# Designing a minibinder against the strand edge of a BrnT toxin

How can a small protein grip a surface where oily side chains and negative charges lie side by side? That is the problem posed by this site on a BrnT family toxin from Brevundimonas. An exposed beta strand offers backbone hydrogen bonds, and leucines and tryptophans offer nonpolar surface, but acidic groups among them are costly to shield from water. All structures and binding effects here are computed, and only experiments could confirm them.

Target sequence: MLISYDEQKRAETLEHRGLDFADAGEVLFSDEPLLEALDDRKEYGEQRWQTMGPFRGDIVMIVWTLRDGAHRIISMRKCNDREKGKYHATVDRSG

Starting minibinder, 78 residues: RPERRLYFRRLNAEGRIVRIGIADDRISDEGLEAQLARAAVIVLPEELPEPPAEAARRIAARYSPEEQLERARAYLRQ

In silico complex, binder last:
């Protein structure tokens, strides 16, 4: 299971949001329920995934793509209250 | 015509849902295949009233991956 990213983007996100792309695997490879959507309409030849799931007491949104056998992290942020509500409602409904 | 949705689910070894996917009718054939590869099961809207883990197990047992893709494509073409 491999994670990759642009180092400058990782450092900026860690500094400004307190989230490290290097930790994305704690979410993406966990056994916790994850809410996922694929957006393949905007970038031909690259599939972009949006994954929402628990991270250290929060719910985070991770945007990533598969590239060169790795999960390449594009962005990582905390979800707002509306998004957290959607996650919990969807997970509760799904058992 | 109304927007159509597909739902994707994967169970772990203990039978709990660990992936919940949603796509609309703009999904490409390649996207449909990618979603199925991450989730084992495509659930059509008419199957949603069933308890989610039971539906996922039944669909996985009844339909091959290729049959699931064809069911999804047929639903999206309606």
């Amino acid at each position: 299971m491999l994670i990759s990213y642009d180092e400058q983007k990782r450092a900026e996100t860690l500094e400004h949001r307190g989230l490290d792309f290097a930790d994305a695997g704690e979410v993406l490879f966990s056994d916790e329920p994850l809410l996922e959507a694929l957006d393949d309409r905007k970038e031909y030849g690259e599939q972009r995934w949006q994954t929402m799931g628990p991270f250290r007491g929060d719910i985070v949104m991770i945007v990533w793509t598969l590239r060169d056998g790795a999960h390449r992290i594009i962005s990582m942020r905390k979800c707002n209250d509306r998004e957290k509500g959607k996650y919990h409602a969807t997970v509760d409904r799904s058992g | 015509r109304p927007e159509r949705r597909l739902y994707f689910r994967r169970l772990n070894a203990e039978g709990r849902i660990v992936r919940i996917g949603i796509a609309d009718d703009r999904i490409s054939d390649e996207g449909l295949e990618a979603q199925l590869a991450r989730a084992a099961v495509i659930v059509l809207p008419e199957e949603l009233p069933e308890p989610p883990a039971e539906a996922a197990r039944r669909i996985a047992a009844r339909y091959s991956p290729e049959e699931q893709l064809e069911r999804a494509r047929a639903y999206l073409r309606q």

The binder's second strand pairs with target Leu34 to Glu36, while its first helix lies against target Trp49. Each variant is compared with the parent sequence, meaning the best design so far. Residues belong to the binder unless assigned to the target.

## The acidic rim and the strand edge

The first variant has phenylalanine in place of Glu14, histidine in place of Ile17 and alanine in place of Arg38. Glu14 sits near the like-charged target Asp31, and Ile17 grazes target Pro33. Arg38, on the first helix, forms a salt bridge with target Glu36 and rests against target Trp49 and Trp64. The calculation strongly disfavors the variant and finds no reliable binding pose. Alanine supplies neither arginine's charge nor its reach, a plausible cause, although the loop mutations may contribute.

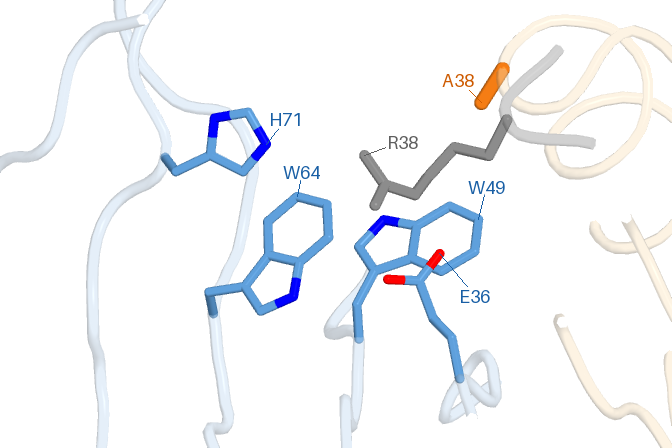
Alanine in place of Arg38 near target Glu36, Trp49 and Trp64, with the old side chain gray, the new one orange and target residues blue. These views use one predicted model apiece and draw its polar contacts as dashes; only those that persist from model to model count as bonds in the text.

Next come aspartate in place of Asn12, glutamate in place of Arg19 and tryptophan in place of Arg38, the salt-bridging residue. Asn12 hydrogen-bonds to target Asp31. Arg19, on the second strand, lies on target Leu34 and hydrogen-bonds to the backbone of target Leu28, Ser30 and Glu32. This combination is strongly disfavored, with no dependable pose. Glutamate cannot donate hydrogen bonds to backbone carbonyls, and the added negative charge probably suits this acidic rim poorly.

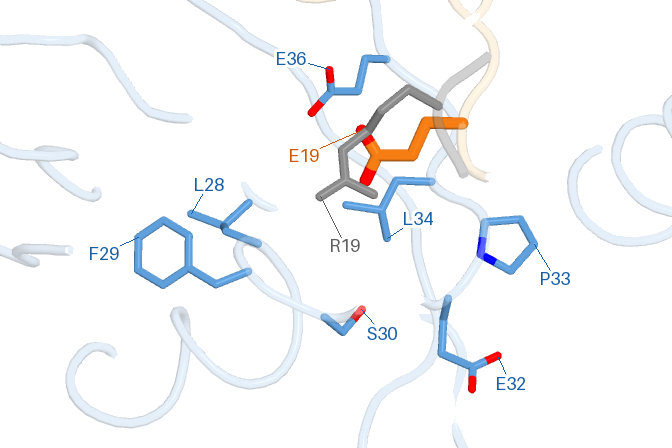
Glutamate in place of Arg19, overlaid on the parent's pose beside target Leu28, Ser30 and Glu32.

Another variant carries valine in place of Arg9, leucine in place of Ile20 and methionine in place of Ala40. Only Ile20 has lasting contacts, pairing with the target strand and touching target Leu35, Thr90 and Val91. The calculation favors this variant, which becomes the parent sequence. The pose shifts: Leu20 keeps the pairing and the target Leu35 contact, Met40 brushes target Glu36, and Ile22 and Ala23 engage target Ala37 and Leu38. Ser28 releases target Asp40. Ile22's new backbone bond to target Leu38 extends the pairing and may explain the gain, though no single mutation can be credited.

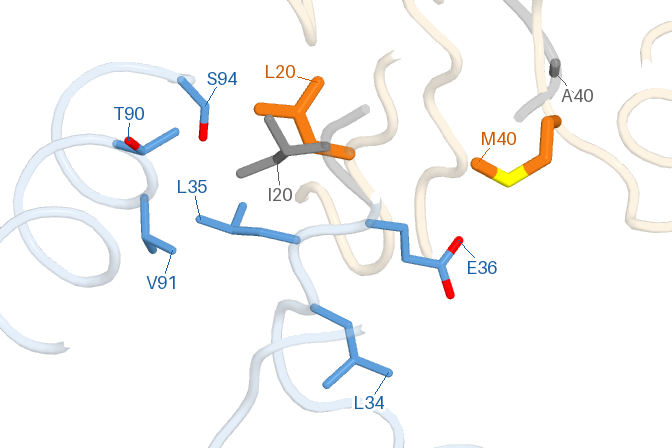
Leucine in place of Ile20 and methionine in place of Ala40, with target Leu35, Glu36 and Thr90.

## The paired strand and its neighboring loops

Methionine in place of Arg26 is combined with arginine in place of Gln35 and glutamine in place of Ala53. Arg26 bridges to target Asp40 but also approaches the positive target Lys42. Gln35 rests on target Trp49, and Ala53 makes a backbone bond with target Ser94. The calculation is essentially indifferent, so the parent stays. Met26 and Gln53 make no lasting contact and Ile22 loses its pairing, while Arg35 reaches target Leu38 and Arg19 bridges to target Glu36. Gains and losses may cancel.

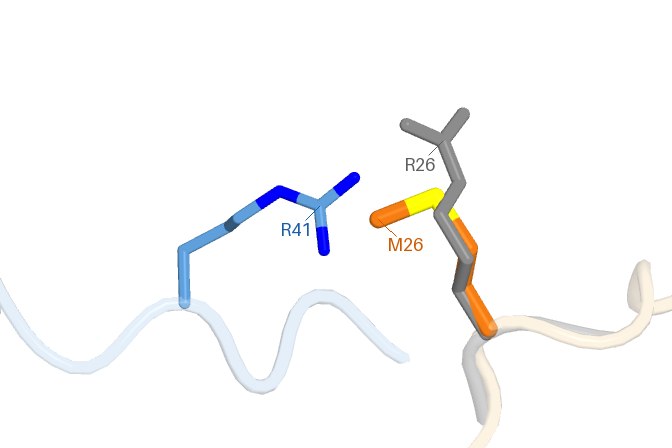
Methionine in place of Arg26 near target Arg41, with the parent binder overlaid on the variant's pose.

Proline in place of Ile27 comes with valine in place of Met40. From its loop, Ile27 leans on target Trp49, while Met40 only skims target Glu36. The pair is heavily disfavored and yields no convincing complex. Proline may both restrict the loop and withdraw nonpolar cover from the tryptophan.

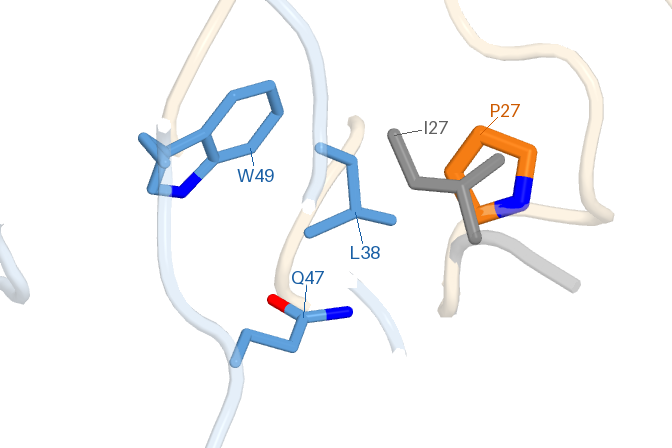
Proline in place of Ile27, overlaid on the parent's pose near target Leu38, Gln47 and Trp49.

The following variant has tyrosine in place of Leu20, methionine in place of Ala23 and serine in place of Asp24. The strand residues Leu20 and Ala23 touch target Leu35 and Leu38 respectively, and Asp24 lies near the like-charged target Asp40. The calculation strongly disfavors it. Tyr20 adds contact with target Thr90 and Ser24 hydrogen-bonds to target Asp40, but Met23 moves to target Trp49 and Ile22 leaves target Ala37. Larger side chains may keep the strands from fitting closely.

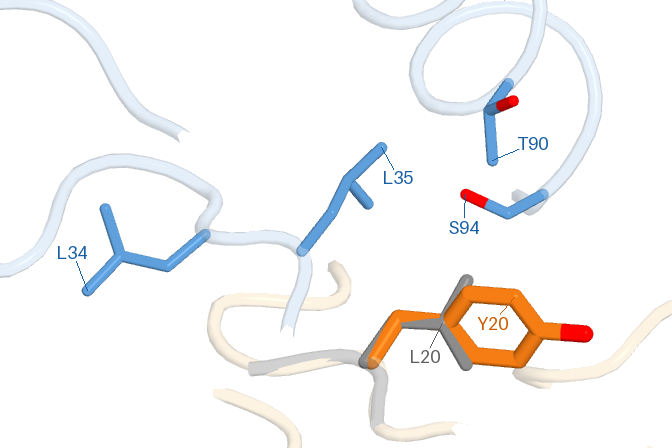
Tyrosine in place of Leu20 beside target Leu35 and Thr90.

Now the strand receives proline in place of Arg19, isoleucine in place of Leu20 and glutamate in place of Ile22. Arg19 holds the target's backbone loop, and the other two pair with its strand while covering target Leu35 and Ala37. Strongly disfavored, this variant has no reliable pose. The starting design accommodates Ile20, so suspicion falls on the strand-distorting proline and the charge introduced at a nonpolar contact.

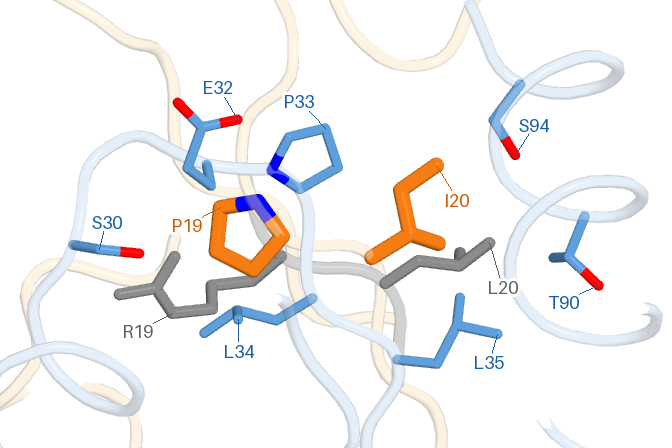
Proline in place of Arg19 and isoleucine in place of Leu20, near target Glu32, Leu34 and Leu35.

Glutamate in place of Ile22 returns, with proline in place of Leu20. Both original residues make backbone bonds to the target strand. The calculation disfavors the pair by a wide margin and cannot place the binder with confidence. Proline lacks the amide hydrogen needed for this pairing, which probably matters alongside the added charge.

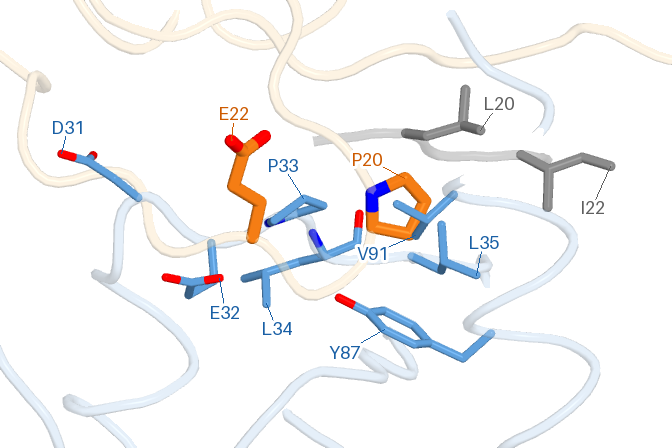
Proline in place of Leu20 and glutamate in place of Ile22, overlaid on the parent's pose near target Leu34 and Leu35.

Phenylalanine in place of both Leu20 and Ile22 changes the side chains over target Leu35 and Ala37, while glutamine in place of Pro52 alters a second-helix contact with target Ser94. This variant is strongly disfavored. Both rings preserve the pairing and packing, Gln52 grazes target Arg93, and Val18 leaves target Asp31. These modest changes do not explain so large a penalty.

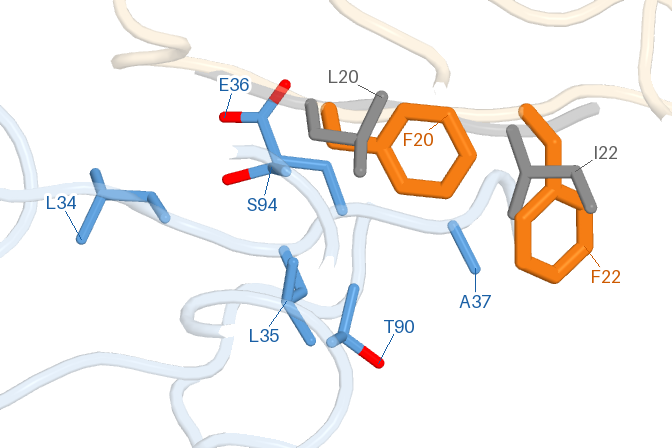
Phenylalanine in place of Leu20 and Ile22, opposite target Leu35 and Ala37.

## The first helix and the surface around target Trp49

Consider glutamine in place of Gly31, glycine in place of Glu50 and aspartate in place of Pro51. Gly31, in the first helix, is in faint contact with target Gln47, as Pro51 is with target Ser94. Glu50 has no regular partner. The variant is favored by the calculation, and all three mutations enter the parent sequence. Gln31 lies against target Gln47 and hydrogen-bonds to target Trp49, and Ser28's backbone now bonds to target Gln47. Ile17 and Pro52 leave target Ser94. The new polar contacts plausibly help, as may glutamine's greater helix propensity, but its contribution is not isolated.

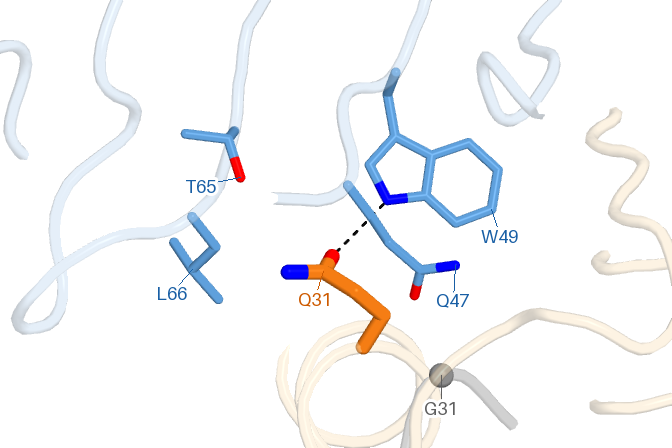
Glutamine in place of Gly31 near target Gln47 and Trp49.

The next variant introduces tryptophan in place of Phe8, phenylalanine in place of Leu20 and glycine in place of Ala23. The original residues contact target Trp49, Leu35 and Leu38 respectively, Phe8 doing so from the first strand. The calculation strongly disfavors the set. Trp8 still meets target Trp49, but Phe20 and Ile22 lose their side-chain packing and Gly23 only brushes the target. Backbone pairing survives, suggesting that it needs well-fitted side chains around it.

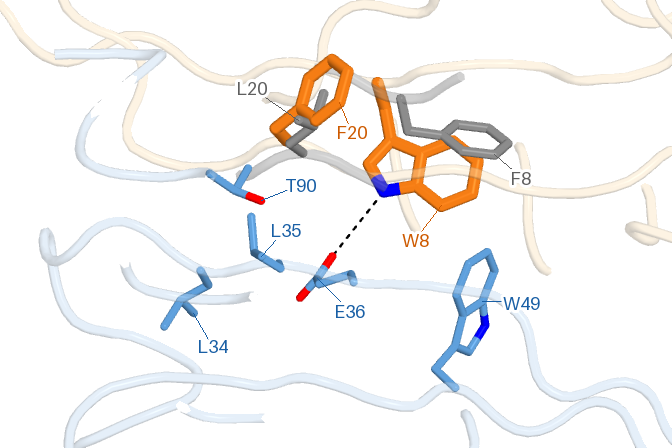
Phenylalanine in place of Leu20 and tryptophan in place of Phe8, with target Leu35 and Trp49.

Threonine in place of Ile17 accompanies leucine in place of both Arg19 and Ile27. Ile17 skims target Pro33, Arg19 bonds to the target's backbone, and Ile27 now covers target Leu38 and Trp49. The result is heavily disfavored, without a trustworthy pose. Leucine is nonpolar like arginine's stem but lacks its hydrogen-bonding tip, a likely source of the loss.

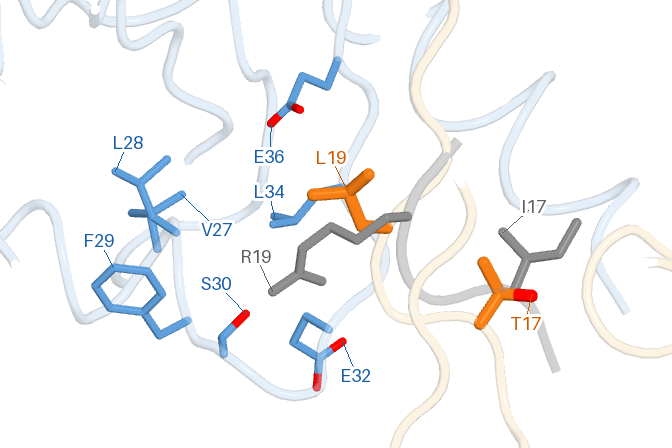
Leucine in place of Arg19 and threonine in place of Ile17, near target Leu28, Ser30 and Glu32.

Arginine in place of both Ile22 and Gln35 is tested with alanine in place of Gln31. Ile22 covers target Ala37, and both glutamines engage target Trp49. The calculation strongly disfavors this variant. Arg22 keeps the pairing without the packing, and Ala31 cannot make glutamine's hydrogen bond. Arg35 bridges to target Glu36, while Arg38 loses that bridge and its contact with target Trp64. Since Arg35 appeared earlier in a neutral variant, the other mutations are likelier causes.

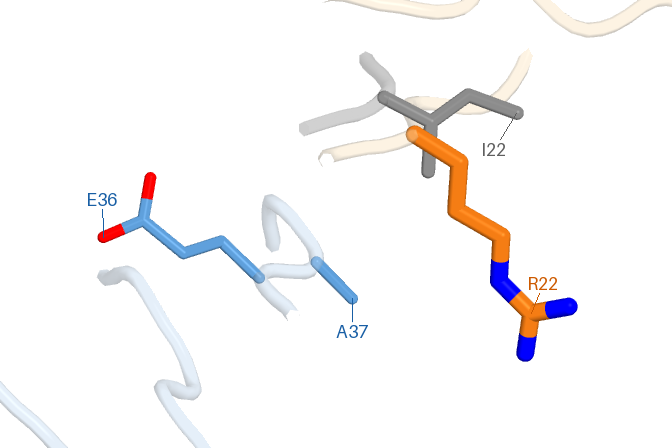
Arginine in place of Ile22 beside target Glu36 and Ala37.

Proline in place of Leu20, in the paired strand, is now joined by threonine in place of Ser28, which hydrogen-bonds to target Gln47. This too is strongly disfavored, and no dependable pose emerges. The result fits proline interrupting the pairing, though threonine's effect cannot be separated.

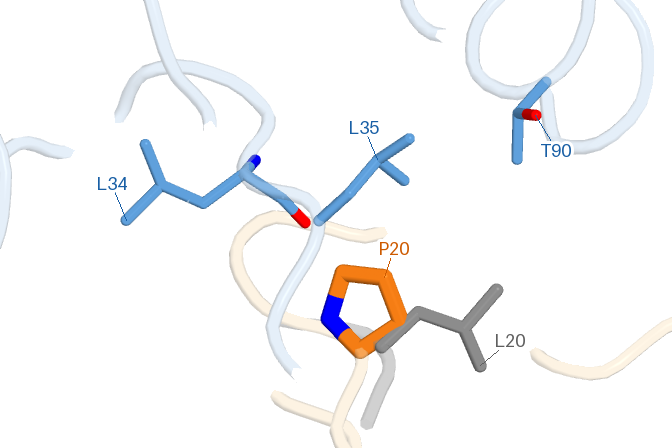
Proline in place of Leu20 near target Leu34 and Leu35.

## The periphery and the polar contacts

Proline in place of Arg5 and arginine in place of Glu33 affect a loop and the first helix, where neither original residue has a lasting target contact. The calculation favors the pair, making this the parent sequence. Neither new residue engages the target, so contacts do not explain the gain. An effect on the binder's own fold is possible.

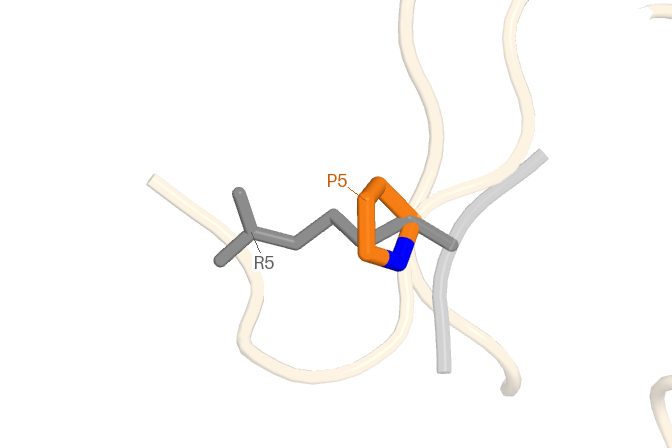
Proline in place of Arg5, with no target residue close enough to show.

Valine in place of both Arg16 and Ala34 comes with glycine in place of Arg38. Arg16 grazes target Gly95, Ala34 touches target Leu66, and Arg38 holds target Glu36 and Trp64. The variant is disfavored by a wide margin. Val34 retains its contact, but Val16 and Gly38 have none. Arg19 turns to target Glu36, releasing the backbone of target Ser30 and Glu32. Removing one arginine may thus disturb the other.

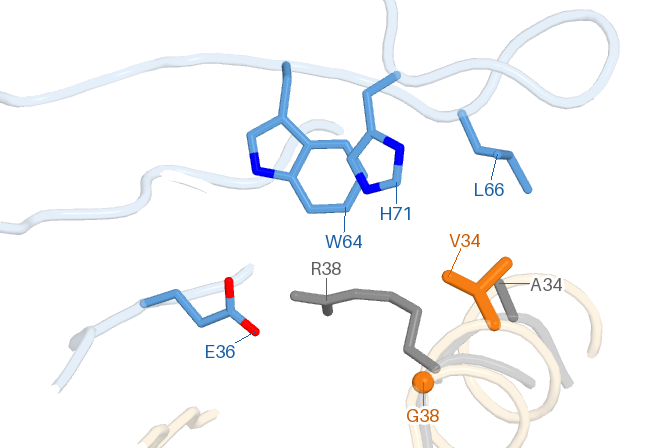
Glycine in place of Arg38 and valine in place of Ala34, near target Glu36, Trp64 and Leu66.

A conservative variant has leucine in place of Val18, lysine in place of Arg19 and alanine in place of Ser28. Val18 pairs with target Leu34, Arg19 bonds to the target's backbone, and Ser28 bonds to target Gln47. The calculation disfavors it, though less severely. Leu18 adds contact with target Asp31, and Ala28 keeps only its backbone bond. Lys19 still rests on target Leu34 but loses the hydrogen bonds, suggesting that positive charge cannot substitute for arginine's broad, flat tip.

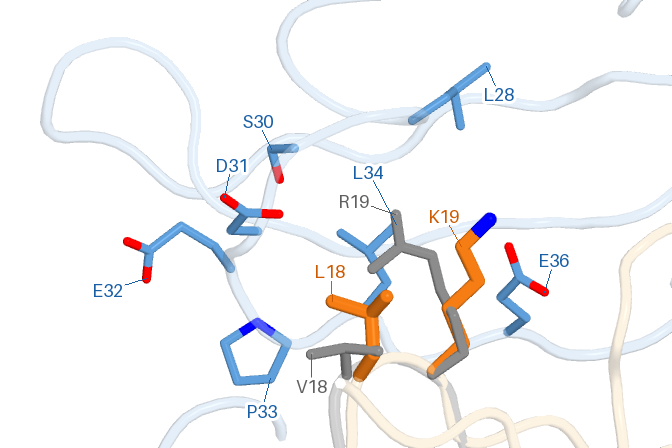
Lysine in place of Arg19 and leucine in place of Val18, with target Ser30, Asp31, Glu32 and Leu34.

Tyrosine in place of both Leu20 and Asp24 is combined with leucine in place of Gln35. The original residues lie by target Leu35, Asp40 and Trp49 respectively. This set is strongly disfavored. Tyr20 again reaches target Thr90, Tyr24 makes only glancing contacts, and the binder's Leu35 stays on target Trp49. However, Phe8 and Gln31 lose their hold on that tryptophan, so added bulk may unsettle the wider interface.

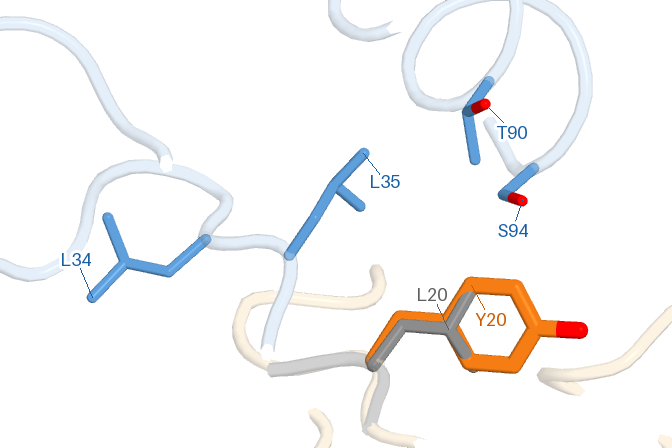
Tyrosine in place of Leu20, shown with target Leu34, Leu35 and Thr90.

Glutamate in place of Arg16, asparagine in place of Asp24 and methionine in place of Ile27 all alter loops. Arg16 skims target Gly95, Asp24 faces target Asp40, and Ile27 covers target Leu38 and Trp49. The calculation strongly disfavors the variant. Asn24 hydrogen-bonds to target Asp40, but Glu16 has no partner and Met27 makes only light contact. Arg26 and Ser28 lose their bonds to target Gln47, although Gln31 gains one. A loosened loop probably outweighs the relief of charge repulsion.

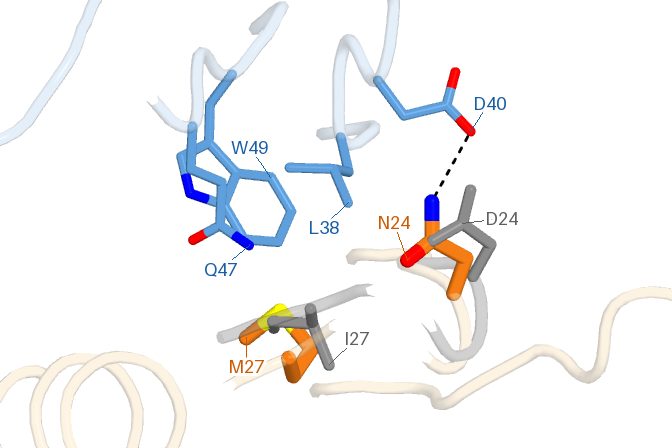
Methionine in place of Ile27 and asparagine in place of Asp24, near target Leu38, Asp40, Gln47 and Trp49.

## What this target asks of a binder

The best design carries Pro5, Val9, Leu20, Gln31, Arg33, Met40, Gly50 and Asp51. The calculation strongly favors it over the starting design and models its interface with confidence.

Final sequence: RPERPLYFVRLNAEGRIVRLGIADDRISDEQLRAQLARAMVIVLPEELPGDPAEAARRIAARYSPEEQLERARAYLRQ

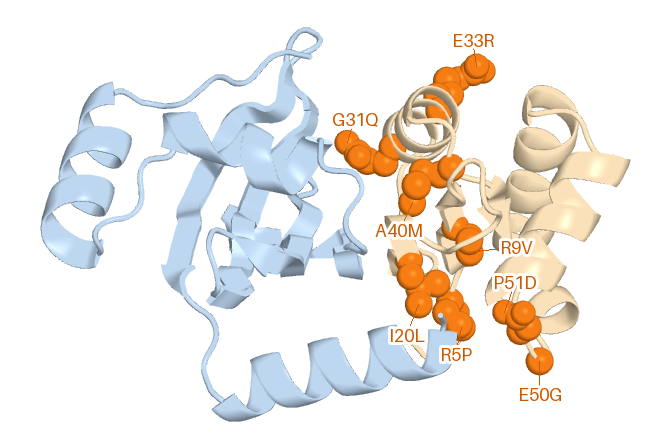
The final complex, with the target pale blue, the binder pale orange and side chains that differ from the start as orange spheres.

Because mutations were made in groups, preferences at individual positions remain inferences. The predictions favor a binder strand paired through positions 18, 20 and 22 with target Leu34 to Leu38. Aliphatic side chains suit it: leucine at 20, isoleucine at 22 and a small alanine at 23. They also favor arginine at 19, to hydrogen-bond with the backbone of target Leu28, Ser30 and Glu32, and at 38, to bridge to target Glu36 while resting on target Trp64. Around target Trp49 and Gln47, the preferred design combines nonpolar cover from Phe8 and Ile27 with hydrogen bonds from Ser28 and Gln31.

The predictions argue against proline in the paired strand, aromatic rings at 20, charge at 22, and replacing either interface arginine or Ile27. Relieving the repulsion between Asp24 and target Asp40 never rescues a variant, so an appealing local contact is best judged by what happens to the rest of the modelled interface.